Student: The target is the OTU domain of putative OVARIAN TUMOR DOMAIN-containing deubiquitinating enzyme 8 from Arabidopsis thaliana. The site takes in several strands and part of a helix.

The target sequence: MMKSDGNCQFRALADQLYQNSDCHELVRQEIVKQNMSLSTNSQWGDEVTLRVAADVYQVKIILITSIKLIPFMEFLPKSQKEPDKVIHMSYLAGIHFNSIYKK

The starting minibinder, 83 residues long: PNLRLPFVFQDEDDNGTVYYAEVYQDEDDPDEFEVYVTEVATGLPVEVLDHDIDIEGDEADVDISVNVNGKTVPIEMIIRGVN

This is the structural model for those sequences.
């Protein structure tokens, strides 16, 4: 059975959003609160989770993946306003999410 | 187990060209890494000139130098959650 890396996804989001990966429970609860009706229908929640997070936090999310055909994805809020912030994450397909910063 | 750290950098100076790097830790020597860099728009490899990668805990300190059109371009990143 394939296990979602939902904890690492929320820790990476919390690190990007709050500079504190320990805030992951707060981030999880805000996303789940918004996504409750969507999650009853979805079986692949990781992409849906990022789409909801972009909306909830008004951020652009840049995701780099280990999937050769899809090395780069962007998630934008539905709003027509400019996102408040751009955050960066990586995804090792089926395994792990990371938070990324430039030095 | 093998360590894989796919990550991205973007040249912010002029053109917004997006690259991604893949870092693989050697199976036999934990201080040795193989680094591959790809230009996202073209899918073509970028020549890696040098690298210095240090992993402590769940954080990777990544320094890579690449050749872009004859120029040495530094890639300097901190990646967290690498456990």
């Amino acid at each position: 059975m394939m296990k979602s890396d939902g904890n690492c996804q929320f820790r990476a989001l919390a690190d990007q959003l709050y500079q504190n990966s320990d805030c992951h429970e707060l981030v999880r609860q805000e996303i789940v609160k918004q996504n409750m009706s969507l999650s009853t229908n979805s079986q692949w929640g990781d992409e849906v989770t990022l789409r909801v997070a972009a909306d909830v936090y008004q951020v652009k999310i840049i995701l780099i993946t280990s999937i050769k055909l899809i090395p780069f994805m962007e998630f934008l809020p539905k709003s027509q306003k400019e996102p408040d912030k751009v955050i960066h994450m990586s995804y090792l397909a089926g395994i792990h999410f990371n938070s990324i910063y430039k030095k | 187990p093998n360590l894989r750290l796919p990550f991205v950098f973007q040249d912010e100076d002029d053109n917004g060209t997006v690259y991604y790097a893949e870092v693989y830790q050697d199976e036999d020597d934990p201080d040795e890494f193989e680094v591959y860099v790809t230009e996202v728009a073209t899918g073509l490899p970028v020549e890696v000139l040098d690298h210095d990668i240090d992993i402590e805990g769940d954080e990777a300190d990544v320094d890579i130098s690449v050749n872009v059109n004859g120029k040495t371009v530094p890639i300097e990143m901190i990646i967290r959650g690498v456990n």

How should I read the outcomes?

Tutor: Every structure and outcome here is computed, and none comes from an assay. Each mutant is compared with the working design, the best so far.

Student: What does V23→I do in the binder's second strand?

Tutor: Predicted affinity is about the same. Neither valine nor the slightly larger isoleucine gives the binder a reliable placement on the target, so V23 stays.

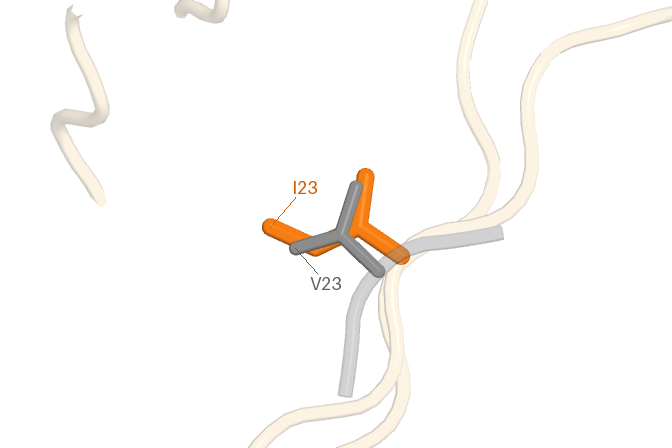
V23→I, with no target residue near enough to draw; close-ups show old side chains in gray, new ones in orange and target residues in blue. Each close-up shows one of several predicted models, with close polar atoms joined by dashes; the text goes by what most predictions agree on, which may be fewer bonds.

Student: And G81→T, in a loop near the binder's end?

Tutor: It is a slight predicted gain and becomes the working design. The binder now has a defined placement. Its threonine rests against target A12 and D15, hydrogen-bonds to the backbone of S99, and uses its own backbone to bond with H96 and N98. Unlike glycine, threonine offers a methyl and a hydroxyl, which plausibly suit this partly polar spot.

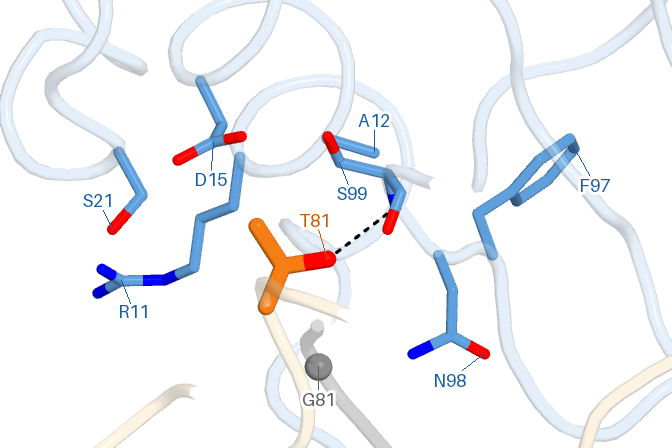
G81→T among target R11, A12, D15, N98 and S99.

Student: What about P6→I + Q10→M + T81→G?

Tutor: That mutant ranks worse. With no reliable placement, the first strand's contacts disappear, P6 with target L92 and I95 and Q10 with target I64, as do those of T81. Losing threonine is a likely cause, though the replacements are not separated.

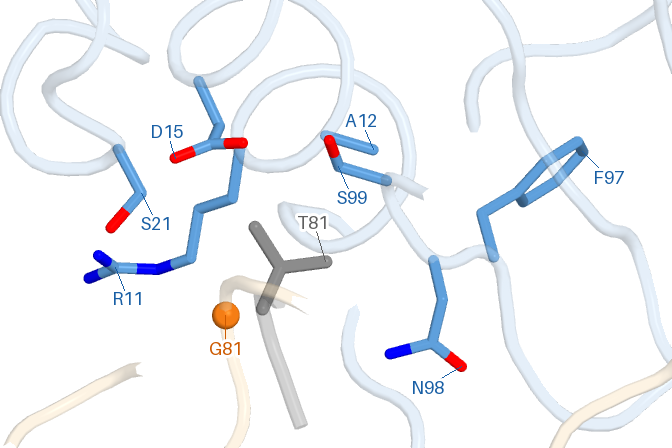
T81→G beside target A12, D15, N98 and S99.

Student: And P6→I + M77→F?

Tutor: Predicted affinity is higher, and both carry forward. Binder I6 keeps target L92 but lets go of I95. In the sixth strand, methionine meets only target I100, whereas phenylalanine also reaches K102. The broad ring may cover that surface better, but neither replacement can take sole credit.

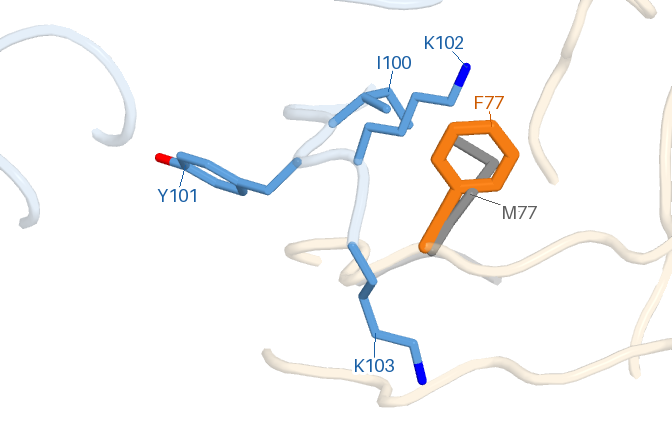
M77→F with target I100, Y101, K102 and K103.

Student: How does A41→W fare, in a binder loop?

Tutor: It ranks about level and is not kept. Alanine grazes target K68, while tryptophan finds no lasting partner. The binder shifts, trading some first-strand contacts for others.

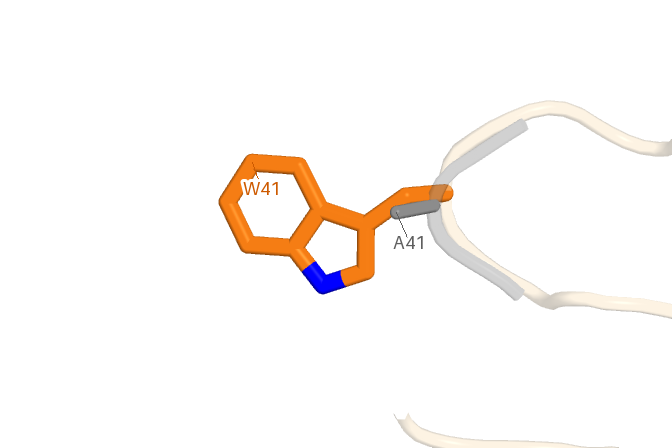
A41→W, with the old binder laid onto the new pose and no target residue close enough to draw.

Student: What of V8→N in the first strand?

Tutor: It is probably a predicted loss. Valine lies against target I64, T65, S66 and L92, but asparagine only brushes I64 and K102. The binder moves, and its F77 and I79 leave target I100. A polar amide may be a poor match for a patch with two aliphatic residues.

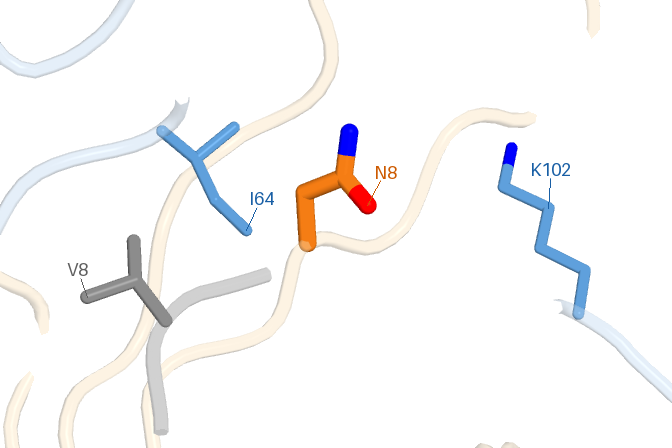
V8→N near target I64 and K102, with the old binder laid onto the new pose.

Student: And Y36→E in the third strand?

Tutor: The ranking hardly changes, so Y36 stays. Neither side chain engages the target consistently, and new contacts elsewhere bring no clear benefit.

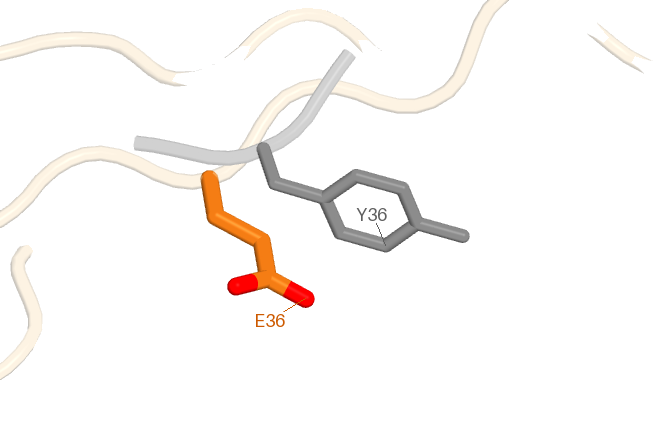
Y36→E, with no target residue within drawing distance.

Student: What happens with F77→D?

Tutor: It is about equal by the score, and F77 remains. Aspartate gives up target I100 but forms a salt bridge with K102. Charge pairing may offset the lost ring, although contacts also change elsewhere.

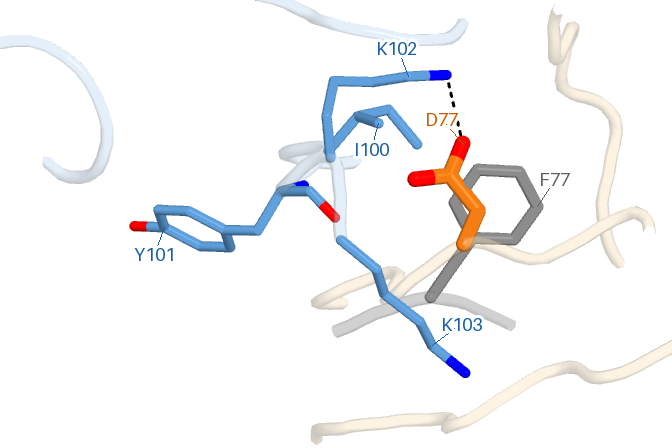
F77→D alongside target I100 through K103.

Student: And its sixth-strand neighbor, I78→Y?

Tutor: That is computed to be unfavorable. Tyrosine keeps the backbone hydrogen bond with target Y101 and the contact with K103, but loses isoleucine's packing against Y101, and the binder shifts. The ring may be too bulky where the two strands pair.

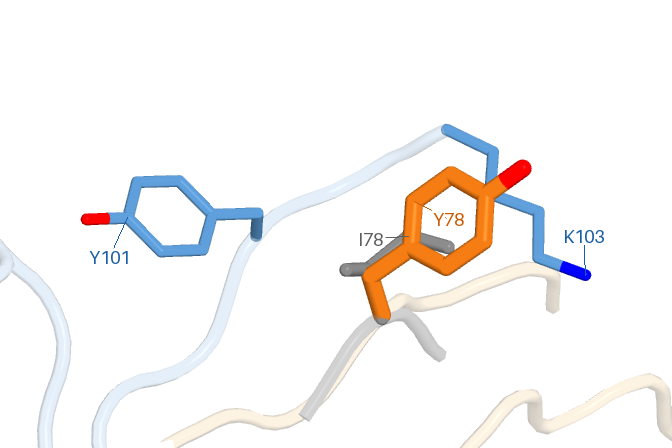
I78→Y with target Y101 and K103.

Student: What does F7→L do in the first strand?

Tutor: It is superior by the score and joins the working design. Phenylalanine only skims target S90, N98 and I100, and leucine only skims I64. The binder repositions, however, bringing L3 onto target L92 and I6 onto target I64 and T65, while V8 leaves target T65 and S66. The benefit may come from this new seating.

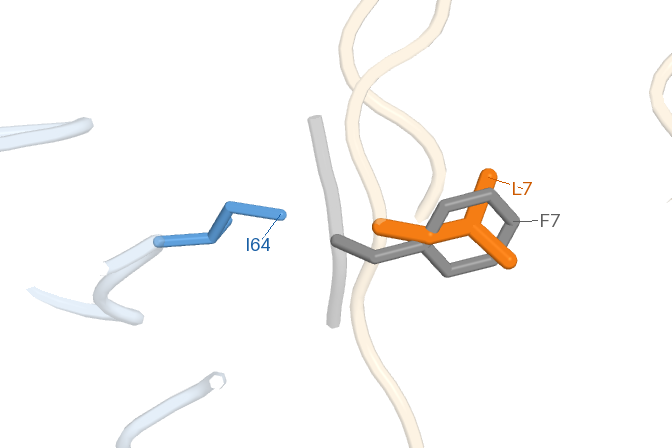
F7→L near target I64, with the old binder laid onto the new pose.

Student: How about E76→W in the sixth strand?

Tutor: Predicted affinity is lower. Both residues touch target K103 and pair with its backbone, so the contacts do not explain it. Losing a negative charge near that lysine is one possibility.

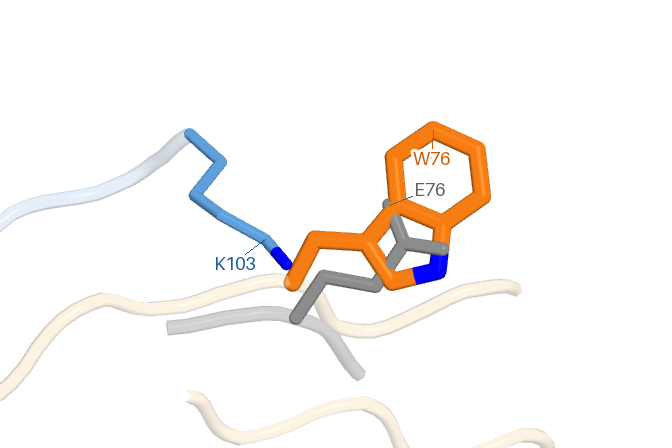
E76→W beside target K103.

Student: And F77→Q?

Tutor: It is a large predicted loss. Phenylalanine now lies across target I100, Y101 and K102, whereas glutamine makes only glancing contact with Y101 and K103. The binder shifts, and its L3 and I6 move toward target M2. The ring seems to help hold the binder in place.

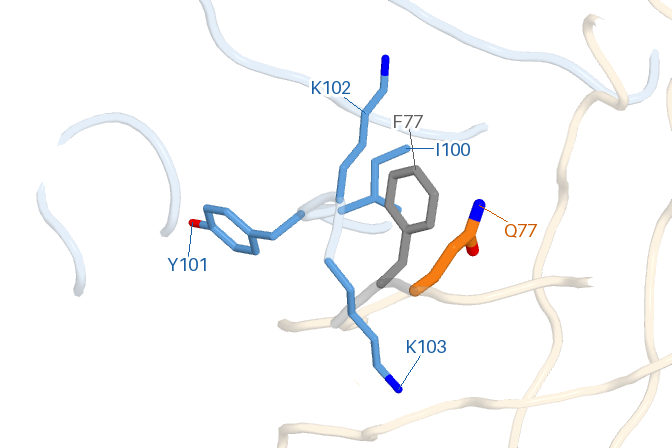
F77→Q with target I100 through K103.

Student: What about F77→E?

Tutor: This mutant ranks worse. Glutamate keeps target I100 and K102 and forms a salt bridge to the lysine, but loses Y101 as the binder moves. An acid may recover part of what the ring supplies, as neutral glutamine cannot. That also fits aspartate's tie in the earlier working design.

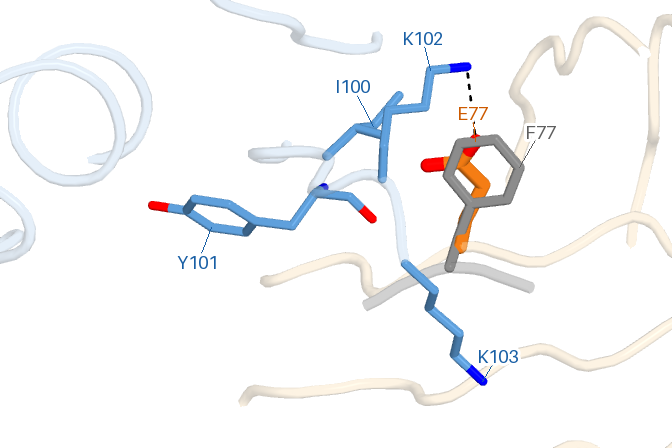
F77→E facing target I100, Y101, K102 and K103.

Student: How does I6→L compare?

Tutor: It is inferior by the score. Both isomers contact target I64, T65, S66, S90 and L92, and leucine even adds a backbone hydrogen bond to S90. The cost may lie elsewhere, since binder Y20 loses its bond to target T65 and binder I79 leaves target I100.

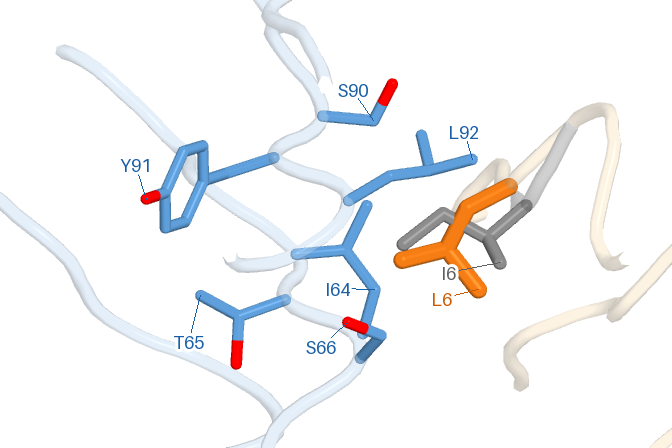
I6→L among target I64, T65, S66, S90 and L92.

Student: And D61→Y in the fifth strand?

Tutor: The replacement is computed to be unfavorable. Aspartate forms a salt bridge with target K103, which uncharged tyrosine merely brushes. That lost pairing is a plausible cause, though the bridge from binder R80 to target D15 also goes.

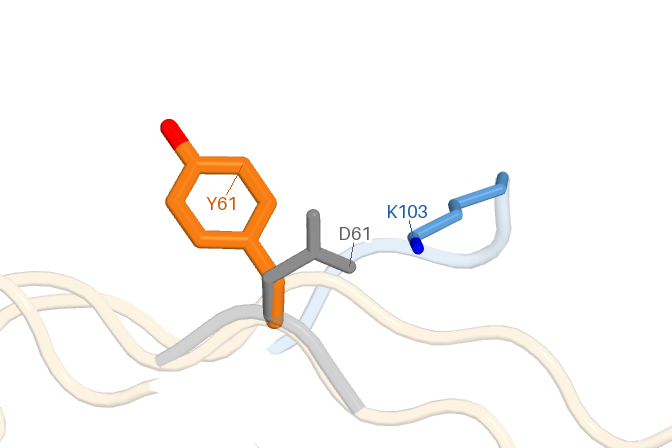
D61→Y near target K103.

Student: What comes of F77→Q + R80→A, both in the sixth strand?

Tutor: Predicted affinity is lower. Glutamine retains only target I100. Alanine keeps arginine's backbone pairing with target S99 and its contact with Y101, but loses the salt bridge to D15. The drop is milder than with F77→Q alone, so this does not show that the bridge is needed.

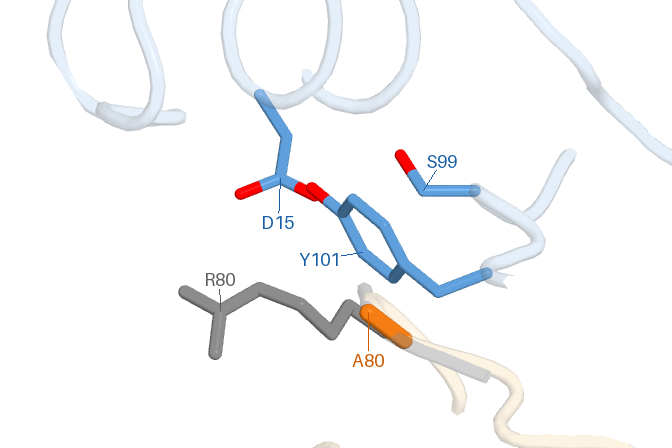
R80→A with target D15, S99 and Y101.

Student: And Y20→W in the second strand?

Tutor: It ranks worse. Tyrosine touches target I64 and hydrogen-bonds to the backbone of T65, while tryptophan meets K68 instead. The larger ring, lacking a hydroxyl, may not fit the same spot.

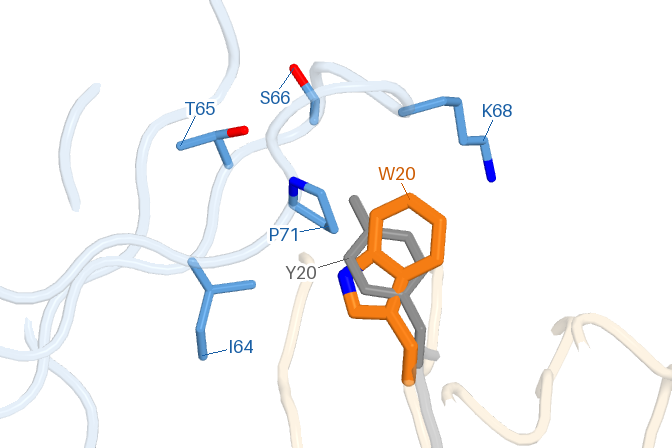
Y20→W near target I64, T65, S66, K68 and P71.

Student: What about R4→N + V8→M + Y20→E, across the first two strands?

Tutor: Together they give a slight predicted gain and are kept. Binder N4 loses arginine's faint contacts with target L92 and N98. Binder E20 only grazes target I64 and lacks tyrosine's bond to T65. Binder M8 spans target I64, T65 and S66, where valine reaches just I64. Its longer nonpolar chain may take over the patch as binder I6 withdraws, but its effect is not isolated.

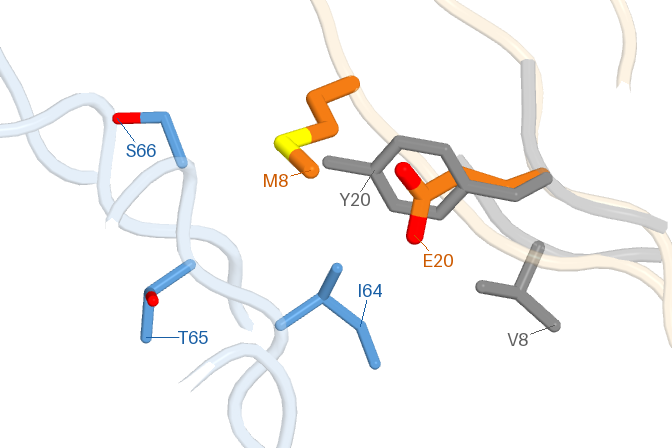
V8→M + Y20→E by target I64, T65 and S66, with the old binder laid onto the new pose.

Student: Which design is best overall?

Tutor: That one, carrying R4→N + P6→I + F7→L + V8→M + Y20→E + M77→F + G81→T. It ranks far better than the start, with moderate confidence in its predicted interface.

Its sequence: PNLNLILMFQDEDDNGTVYEAEVYQDEDDPDEFEVYVTEVATGLPVEVLDHDIDIEGDEADVDISVNVNGKTVPIEFIIRTVN

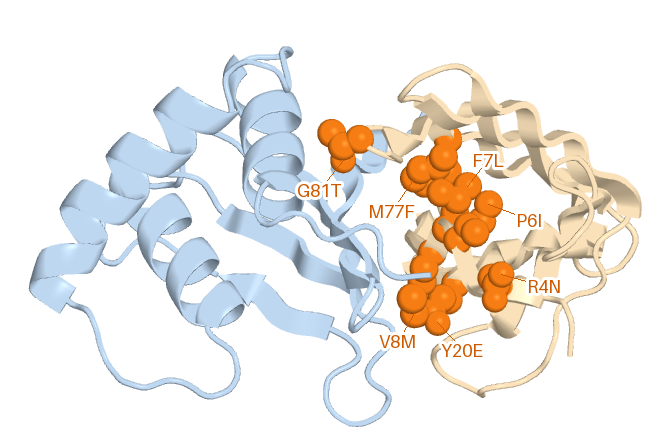
The final complex, with the target pale blue, the binder pale orange and side chains that differ from the start as orange spheres.

Student: So what does this target want from a binder?

Tutor: The predictions favor a strand that pairs with the target's terminal stretch, backbone to backbone: binder E76, I78 and R80 with target K103, Y101 and S99. Just beyond it, they favor threonine at binder position 81, against target A12 and D15. Position 77 does well with phenylalanine over target I100 to K102, with binder F9 and I79 also covering I100. Acids complement the target's lysines, binder D11 at K102 and binder D61 and D63 at K103. On the first strand, nonpolar L5 meets target L92, and M8 covers target I64 to S66, although this strand's contacts vary between mutants.

The predictions favor leucine over phenylalanine at binder position 7, and isoleucine over leucine at 6. They argue against glutamine above all at 77, against glutamate there too, and probably against asparagine at 8. They also disfavor tyrosine at 61 or 78 and tryptophan at 20 or 76, where extra bulk appears to be no substitute for matching shape and charge.